# Reading the interface of a minibinder against ribonuclease VapC

The starting design is a helical, 79-residue minibinder against ribonuclease VapC from Pseudomonadota.

Starting design: DPEEEDERLQDILFFLAGMLVVKMVKDEGKPEEALEFFKFTKSFATTDITGMTLLFIPKLKKLGPAAKEVVEAMEEYVQ

Target: MYLLDTNIISELRKGGRADPGVTAFFATLAAEDIYLSVLTIGEIRRGLENIRNRGDREQAARLEAWLDMVVADYADRILGFDLDCAQLWGRLMSPSPQHPIDKQIAAIALIYDLTVVTRNTEDFKSTGVRCINPFSPPLVT

Structure prediction before any mutation:
């Protein structure tokens, strides 16, 4: 069971130009093993509101209808940040308050017993969460 | 950078749409609604979604005949 960092999603979008390690990792997964955090819904909402604030009201309305469908019908793959997550997050933020968003993601993953998939495993080391970096090692030249 | 933010939004939107299309076919037995949802989500595309679409075709094919119409629509798009 995996919680994907949105940077992995951005790499996967590249298709044939995507990192071969990331592509191979995704090919091994069943879709039901993949989760996203509720923070992903927040990122979608922020992007929608940026479009609305720039004046593209038709596109913003279409995205809002789409988001309403997702929230209403398919939120069970999107993991919430509840009271247990908040208590754990507080523990992870002491004594070092760095990377607060990553530590929120780690708290969700720890509560739900998930592995975090990210390029930035160092940002999660203090949390004790299981992490993997699917990116291929850089070429040495 | 507004263009980078819009591309990131597209990345997240289409990935989540692919996951939900699989869920609609596999867990809910709603392949016709999954096809409509793919088409609806595609209407937001401001960039080429071929790469993202190619990622989900194999996962849908593993579900068997129930996914046939969705797979055909996705394969037609990526050609």
């Amino acid at each position: 069971m995996y919680l994907l960092d949105t940077n992995i999603i951005s790499e996967l979008r590249k298709g044939g130009r995507a990192d071969p390690g990331v592509t191979a990792f995704f090919a091994t997964l069943a879709a039901e093993d993949i989760y996203l955090s509720v923070l992903t819904i927040g990122e979608i909402r922020r992007g929608l509101e940026n479009i609305r604030n720039r004046g593209d009201r038709e596109q913003a309305a279409r995205l809002e209808a789409w988001l309403d469908m997702v929230v209403a019908d398919y939120a069970d793959r999107i993991l919430g940040f509840d009271l247990d997550c908040a208590q754990l997050w507080g523990r992870l933020m002491s004594p070092s308050p760095q990377h607060p968003i990553d530590k929120q993601i780690a708290a969700i993953a720890l509560i739900y017993d998930l592995t975090v998939v990210t390029r930035n495993t160092e940002d999660f080391k203090s949390t004790g969460v299981r992490c993997i970096n699917p990116f291929s090692p850089p070429l040495v030249t | 950078d507004p263009e980078e933010e819009d591309e990131r939004l597209q990345d997240i939107l289409f990935f989540l749409a692919g996951m939900l299309v699989v869920k609609m076919v596999k867990d809910e037995g709603k392949p016709e609604e999954a096809l409509e949802f793919f088409k609806f989500t595609k209407s937001f595309a401001t960039t080429d979604i071929t790469g993202m679409t190619l990622l989900f075709i194999p996962k849908l094919k593993k579900l068997g005949p129930a996914a046939k119409e969705v797979v055909e629509a996705m394969e037609e798009y990526v050609q």

The binder's first helix lays hydrophobic side chains along the target, with salt bridges toward either end. Its second helix covers target W66 and M69, and its third reaches target F26. All structures and binding outcomes here are computed, and none has been measured.

Each variant is compared with the parent sequence, the best design so far. Residues belong to the binder unless marked as the target's.

## M19E and F37W

In what direction, if any, would M19E with F37W move binding?

Result: Downward, by prediction. W37 adds target V70 to its contacts, but residue 19 leaves target I34 for Y74. A charge in hydrophobic surroundings may be the cost, though neither change is tested alone. Both are dropped.

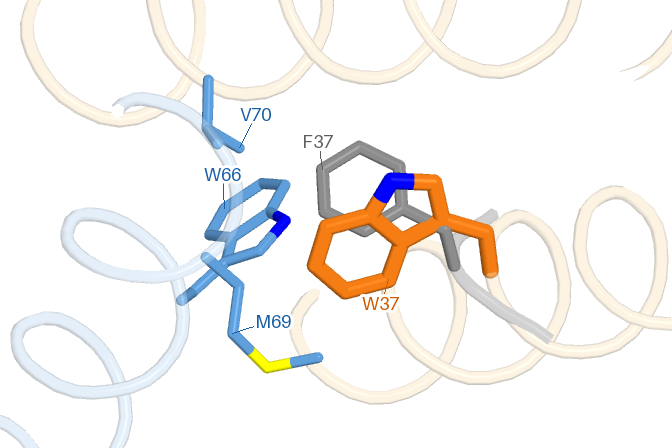
F37W beside target W66, M69 and V70, with the old side chain gray, the new one orange and target residues blue. Here and below, any dashes link polar atoms that lie close in one sampled model; the text follows the consensus of the predictions, so the two can differ.

## A17S and L55M

Could A17S with L55M weaken the interaction?

Result: Unlikely; the pair is predicted to strengthen it. A17 only grazes target W66, whereas serine hydrogen-bonds to it. M55 keeps target L12 and F26 and adds G15 and T23. Either could help, and both enter the parent sequence.

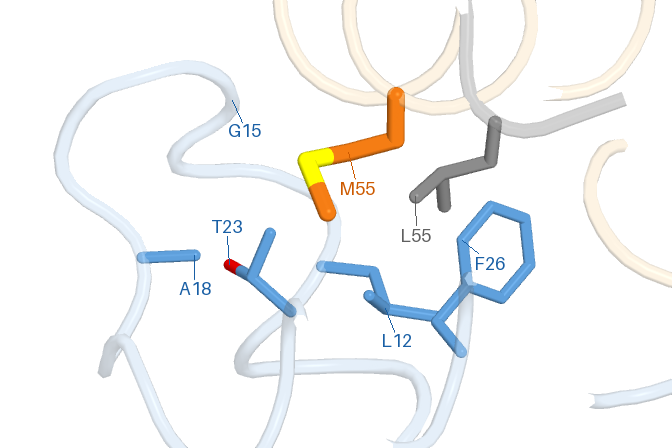
L55M among target L12, G15, T23 and F26.

## L16F and T46H

Does L16F with T46H favor or disfavor binding?

Result: It disfavors predicted binding. Residue 16 loses target V70 and a backbone hydrogen bond to target Y74. H46 touches target Q59 without threonine's hydrogen bond. Either loss could matter, and the parent sequence stays.

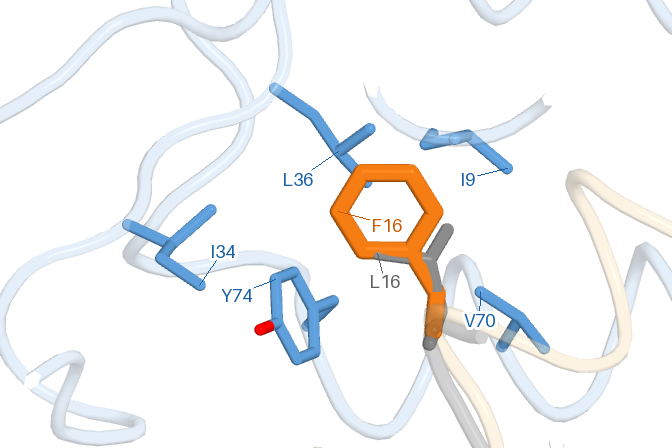
L16F near target L36, V70 and Y74.

## L20R

Should we worry that L20R might wreck binding?

Result: No, it is expected to enhance it. Leucine touches target D73 and Y74, while arginine touches only D73. A positive charge plausibly suits this acidic neighbor better. L20R is carried forward.

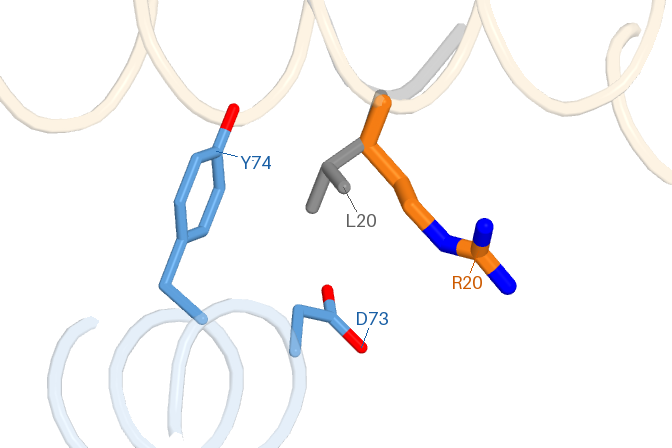
L20R beside target D73 and Y74.

## L13F and T41V

Is binding lost with L13F and T41V?

Result: Yes, predicted binding declines. Residue 13 gives up target L67 and V70 for L63, while residue 41 still rests on target W66. The aromatic ring may fit poorly where leucine sits. Neither change is kept.

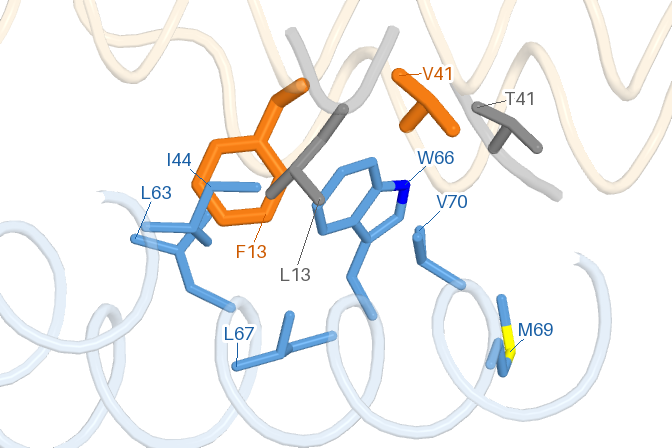
L13F and T41V with target I44, L63, W66, L67 and V70.

## M19I and K26R

Which way, if at all, would M19I with K26R move binding?

Result: Sharply downward in the prediction. M19 reaches target F26, L29, A30, A31 and I34; the shorter, branched isoleucine retains only A31 and picks up Y74. R26 gains a salt bridge to target E32, but the pair is dropped.

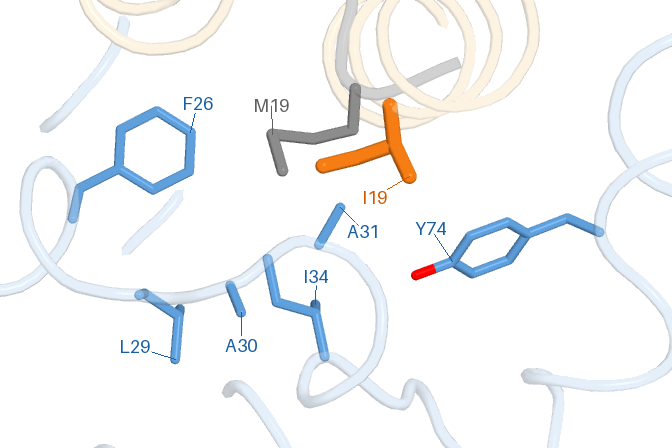
M19I amid target F26, L29, A30, A31, I34 and Y74.

## F56Y

Could F56Y weaken the interaction?

Result: Unlikely; modelled binding stays similar. Either ring lies against target F26, and the hydroxyl finds no target partner. M19 slips off that same residue. The parent sequence keeps F56.

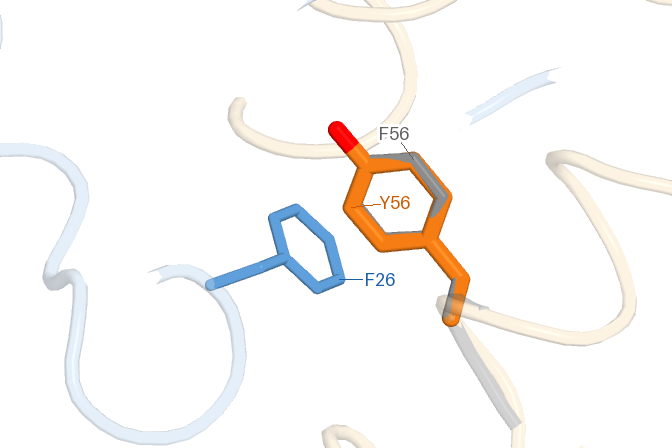
F56Y next to target F26.

## K26R

Does K26R alone favor or disfavor binding?

Result: It is predicted to do neither. Arginine turns a glancing contact with target E32 into a salt bridge, without evident benefit, and is not kept. This points to M19I as the source of the earlier pair's large decline.

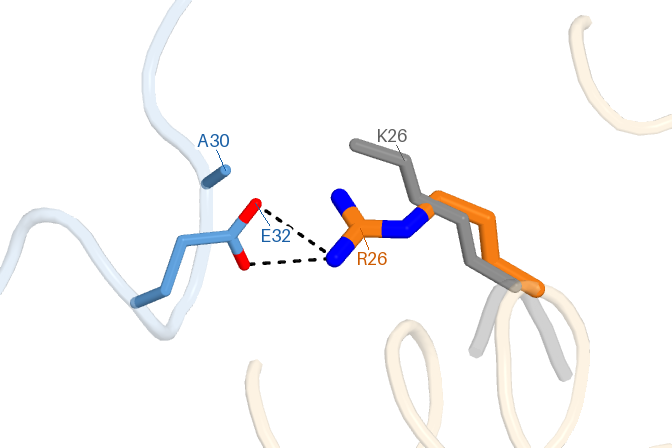
K26R near target A30 and E32.

## Q10T and F44L

Is there reason to fear for binding with Q10T and F44L?

Result: No, they seem to leave predicted binding alone. Both smaller residues keep target W66, though T10 loses target L63 and L44 loses target R62, A65 and M69. Those contacts may be dispensable. The parent sequence is unchanged.

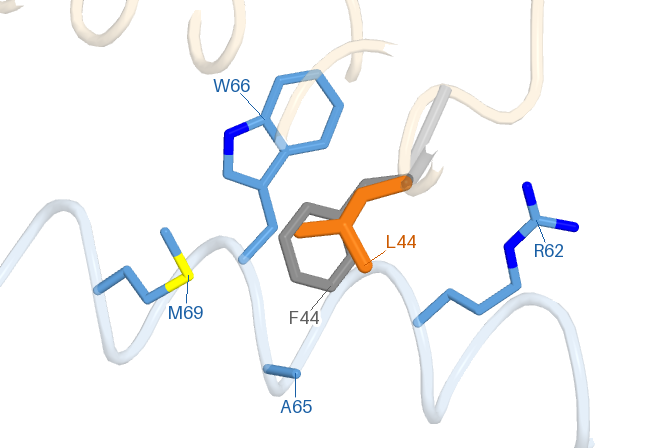
F44L with target R62, A65, W66 and M69.

## L13P and K23I

Is binding lost with L13P and K23I?

Result: Yes, computed binding falls steeply. P13 retains target W66 but loses I44, L67 and V70, while I23 only brushes target A31 and Y74. Proline also lacks the amide hydrogen a helix needs, so it may distort the first helix. Both changes are discarded.

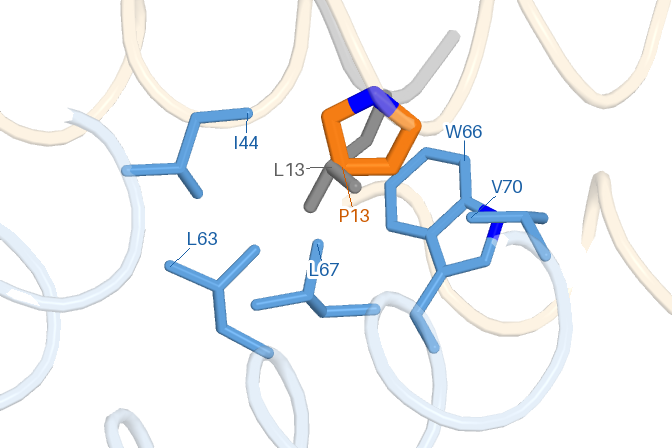
L13P facing target I44, W66, L67 and V70.

## L16K

In what direction, if any, would L16K move binding?

Result: Downward, as modelled. Lysine keeps leucine's contacts with target L36, V70 and Y74, so these alone do not explain the decline. Burying a charge among them is probably costly. L16 stays.

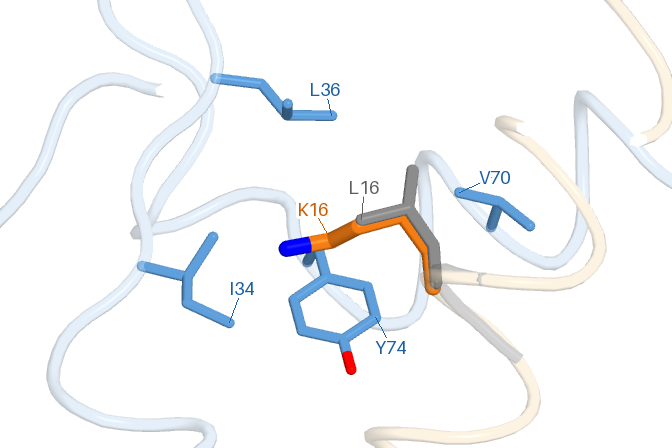
L16K among target I34, L36, V70 and Y74.

## F37R and M55L

Could F37R with M55L weaken the interaction?

Result: Unlikely; a stronger interaction is predicted. R37 preserves phenylalanine's contact with target M69 and adds a salt bridge to target D73. The restored L55 touches the same residues as methionine, which suggests, without proving, that the bridge matters more. Both changes are carried forward.

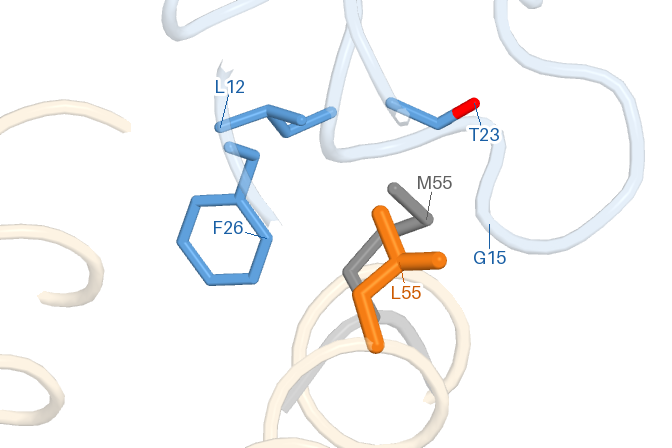
M55L beside target L12, G15, T23 and F26.

## E5N and S43D

Does E5N with S43D favor or disfavor binding?

Result: Neither, by prediction. Both positions start on the fringe of the interface. N5 has no lasting target contact, and D43 gains a backbone hydrogen bond to target R62 as F44 loses some packing. Neither is adopted.

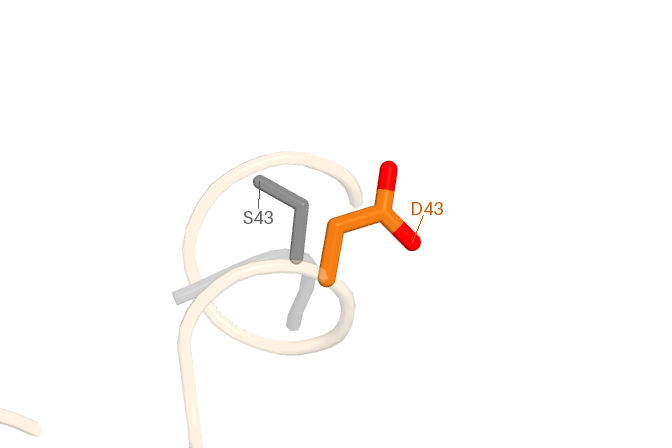
S43D, with no target residue close enough to draw.

## F40I and T46N

Should we worry that F40I with T46N might spoil binding?

Result: No, predicted binding improves. I40 reaches target M69, where the parent's F40 has no stable contact. N46 replaces a faint touch on target Q59 with a hydrogen bond, and neighboring T47 gains one to target R13. The credit cannot be divided, and both join the parent sequence.

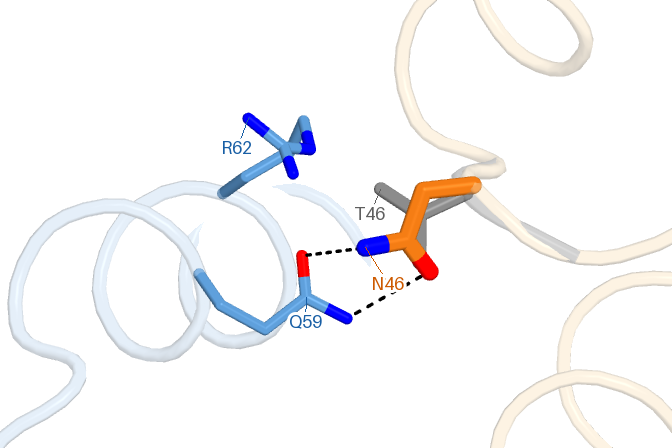
T46N near target Q59 and R62.

## L16M

Is binding lost with L16M?

Result: No, it is expected to be preserved. Methionine keeps leucine's contacts with target L36, V70 and Y74. Lysine does too yet fares worse, so nonpolar character appears to matter. The parent sequence retains leucine.

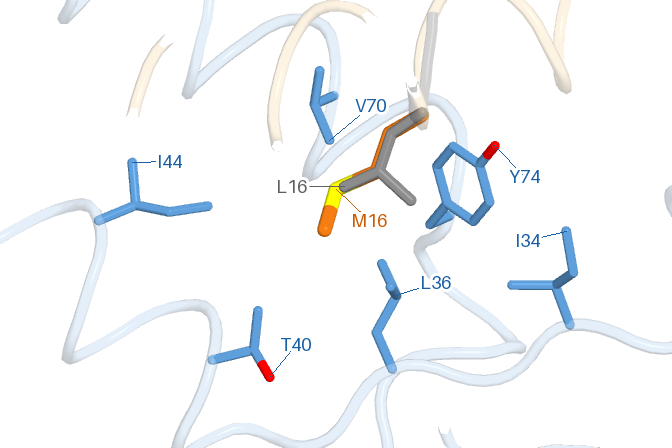
L16M surrounded by target residues including L36, V70 and Y74.

## F44W and K59R

Which way, if at all, would F44W with K59R move binding?

Result: Neither way; predicted binding stays put. W44 covers the same surface as phenylalanine but loses a backbone hydrogen bond to target R62. R59 still bonds to the backbone of target F26 and L29, though no longer A27. Neither is kept.

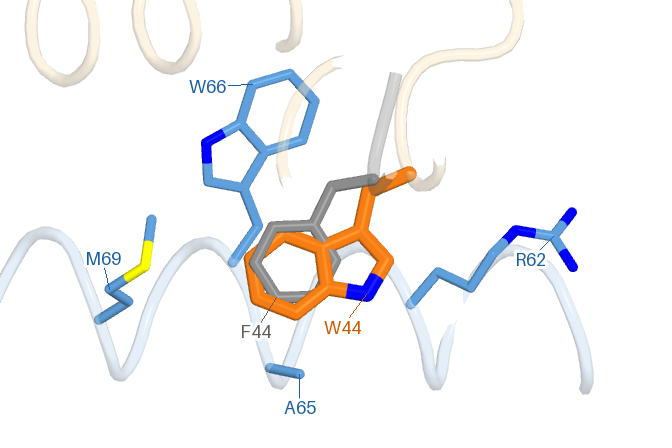
F44W against target R62, A65, W66 and M69.

## I12M and S17V

Could I12M with S17V weaken the interaction?

Result: Yes, it is predicted to. Residue 12 loses target T6 and I44, keeping only I9. Valine, lacking a hydroxyl, trades the hydrogen bond to target W66 for contact with target M69. Either loss may be responsible, and both changes are dropped.

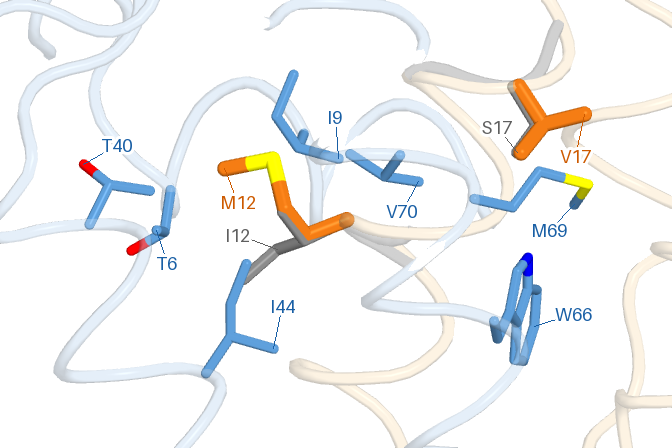
I12M and S17V with target T6, I9, I44, W66 and M69.

## P2D and F44M

Does P2D with F44M favor or disfavor binding?

Result: Neither, as computed. D2 forms a salt bridge with target R54, which proline hardly reaches. M44 still touches target R62 and W66 but loses A65, M69 and the backbone hydrogen bond. The effects may be small or may cancel, and the parent sequence stands.

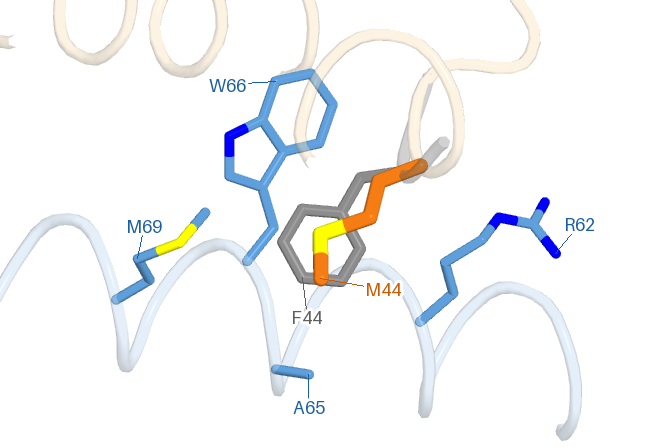
F44M alongside target R62, A65, W66 and M69.

## What does VapC want from a binder?

The best design is the variant that introduces F40I and T46N. It also carries A17S, L20R and F37R, and is predicted to bind far better than the start, with a confidently modelled interface.

Final design: DPEEEDERLQDILFFLSGMRVVKMVKDEGKPEEALERFKITKSFANTDITGMTLLFIPKLKKLGPAAKEVVEAMEEYVQ

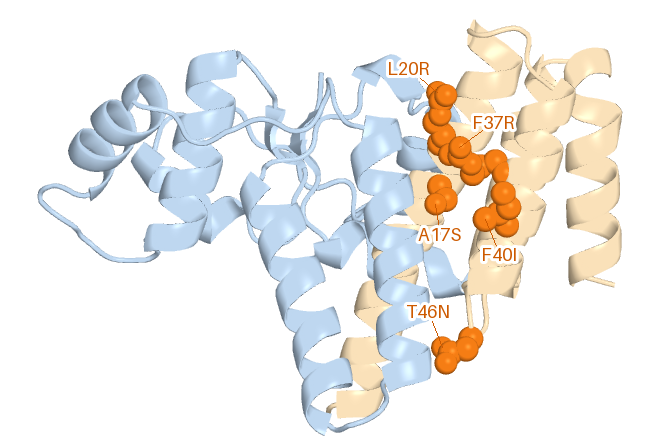
The final complex, target pale blue and binder pale orange, with side chains that differ from the start as orange spheres.

The predictions favor a hydrophobic face on the first helix: I12 and L13 against target I44, F15 and a long, unbranched M19 against target F26 and I34, and leucine or methionine at position 16.

Around that core, they favor matched polar partners. In the final design, R20 and R37 both form salt bridges with target D73, S17 hydrogen-bonds to target W66, and N46 to target Q59, while I40 adds nonpolar contact with target M69. Of these changes, only L20R is tested alone. Position 44 appears to accept several hydrophobic side chains, and extra salt bridges from positions 2 and 26 bring no evident gain.

The predictions argue against charge at position 16 and isoleucine at 19. Less certainly, because the changes come in pairs, they also disfavor charge at 19, aromatic rings at 13 or 16, and proline within the first helix.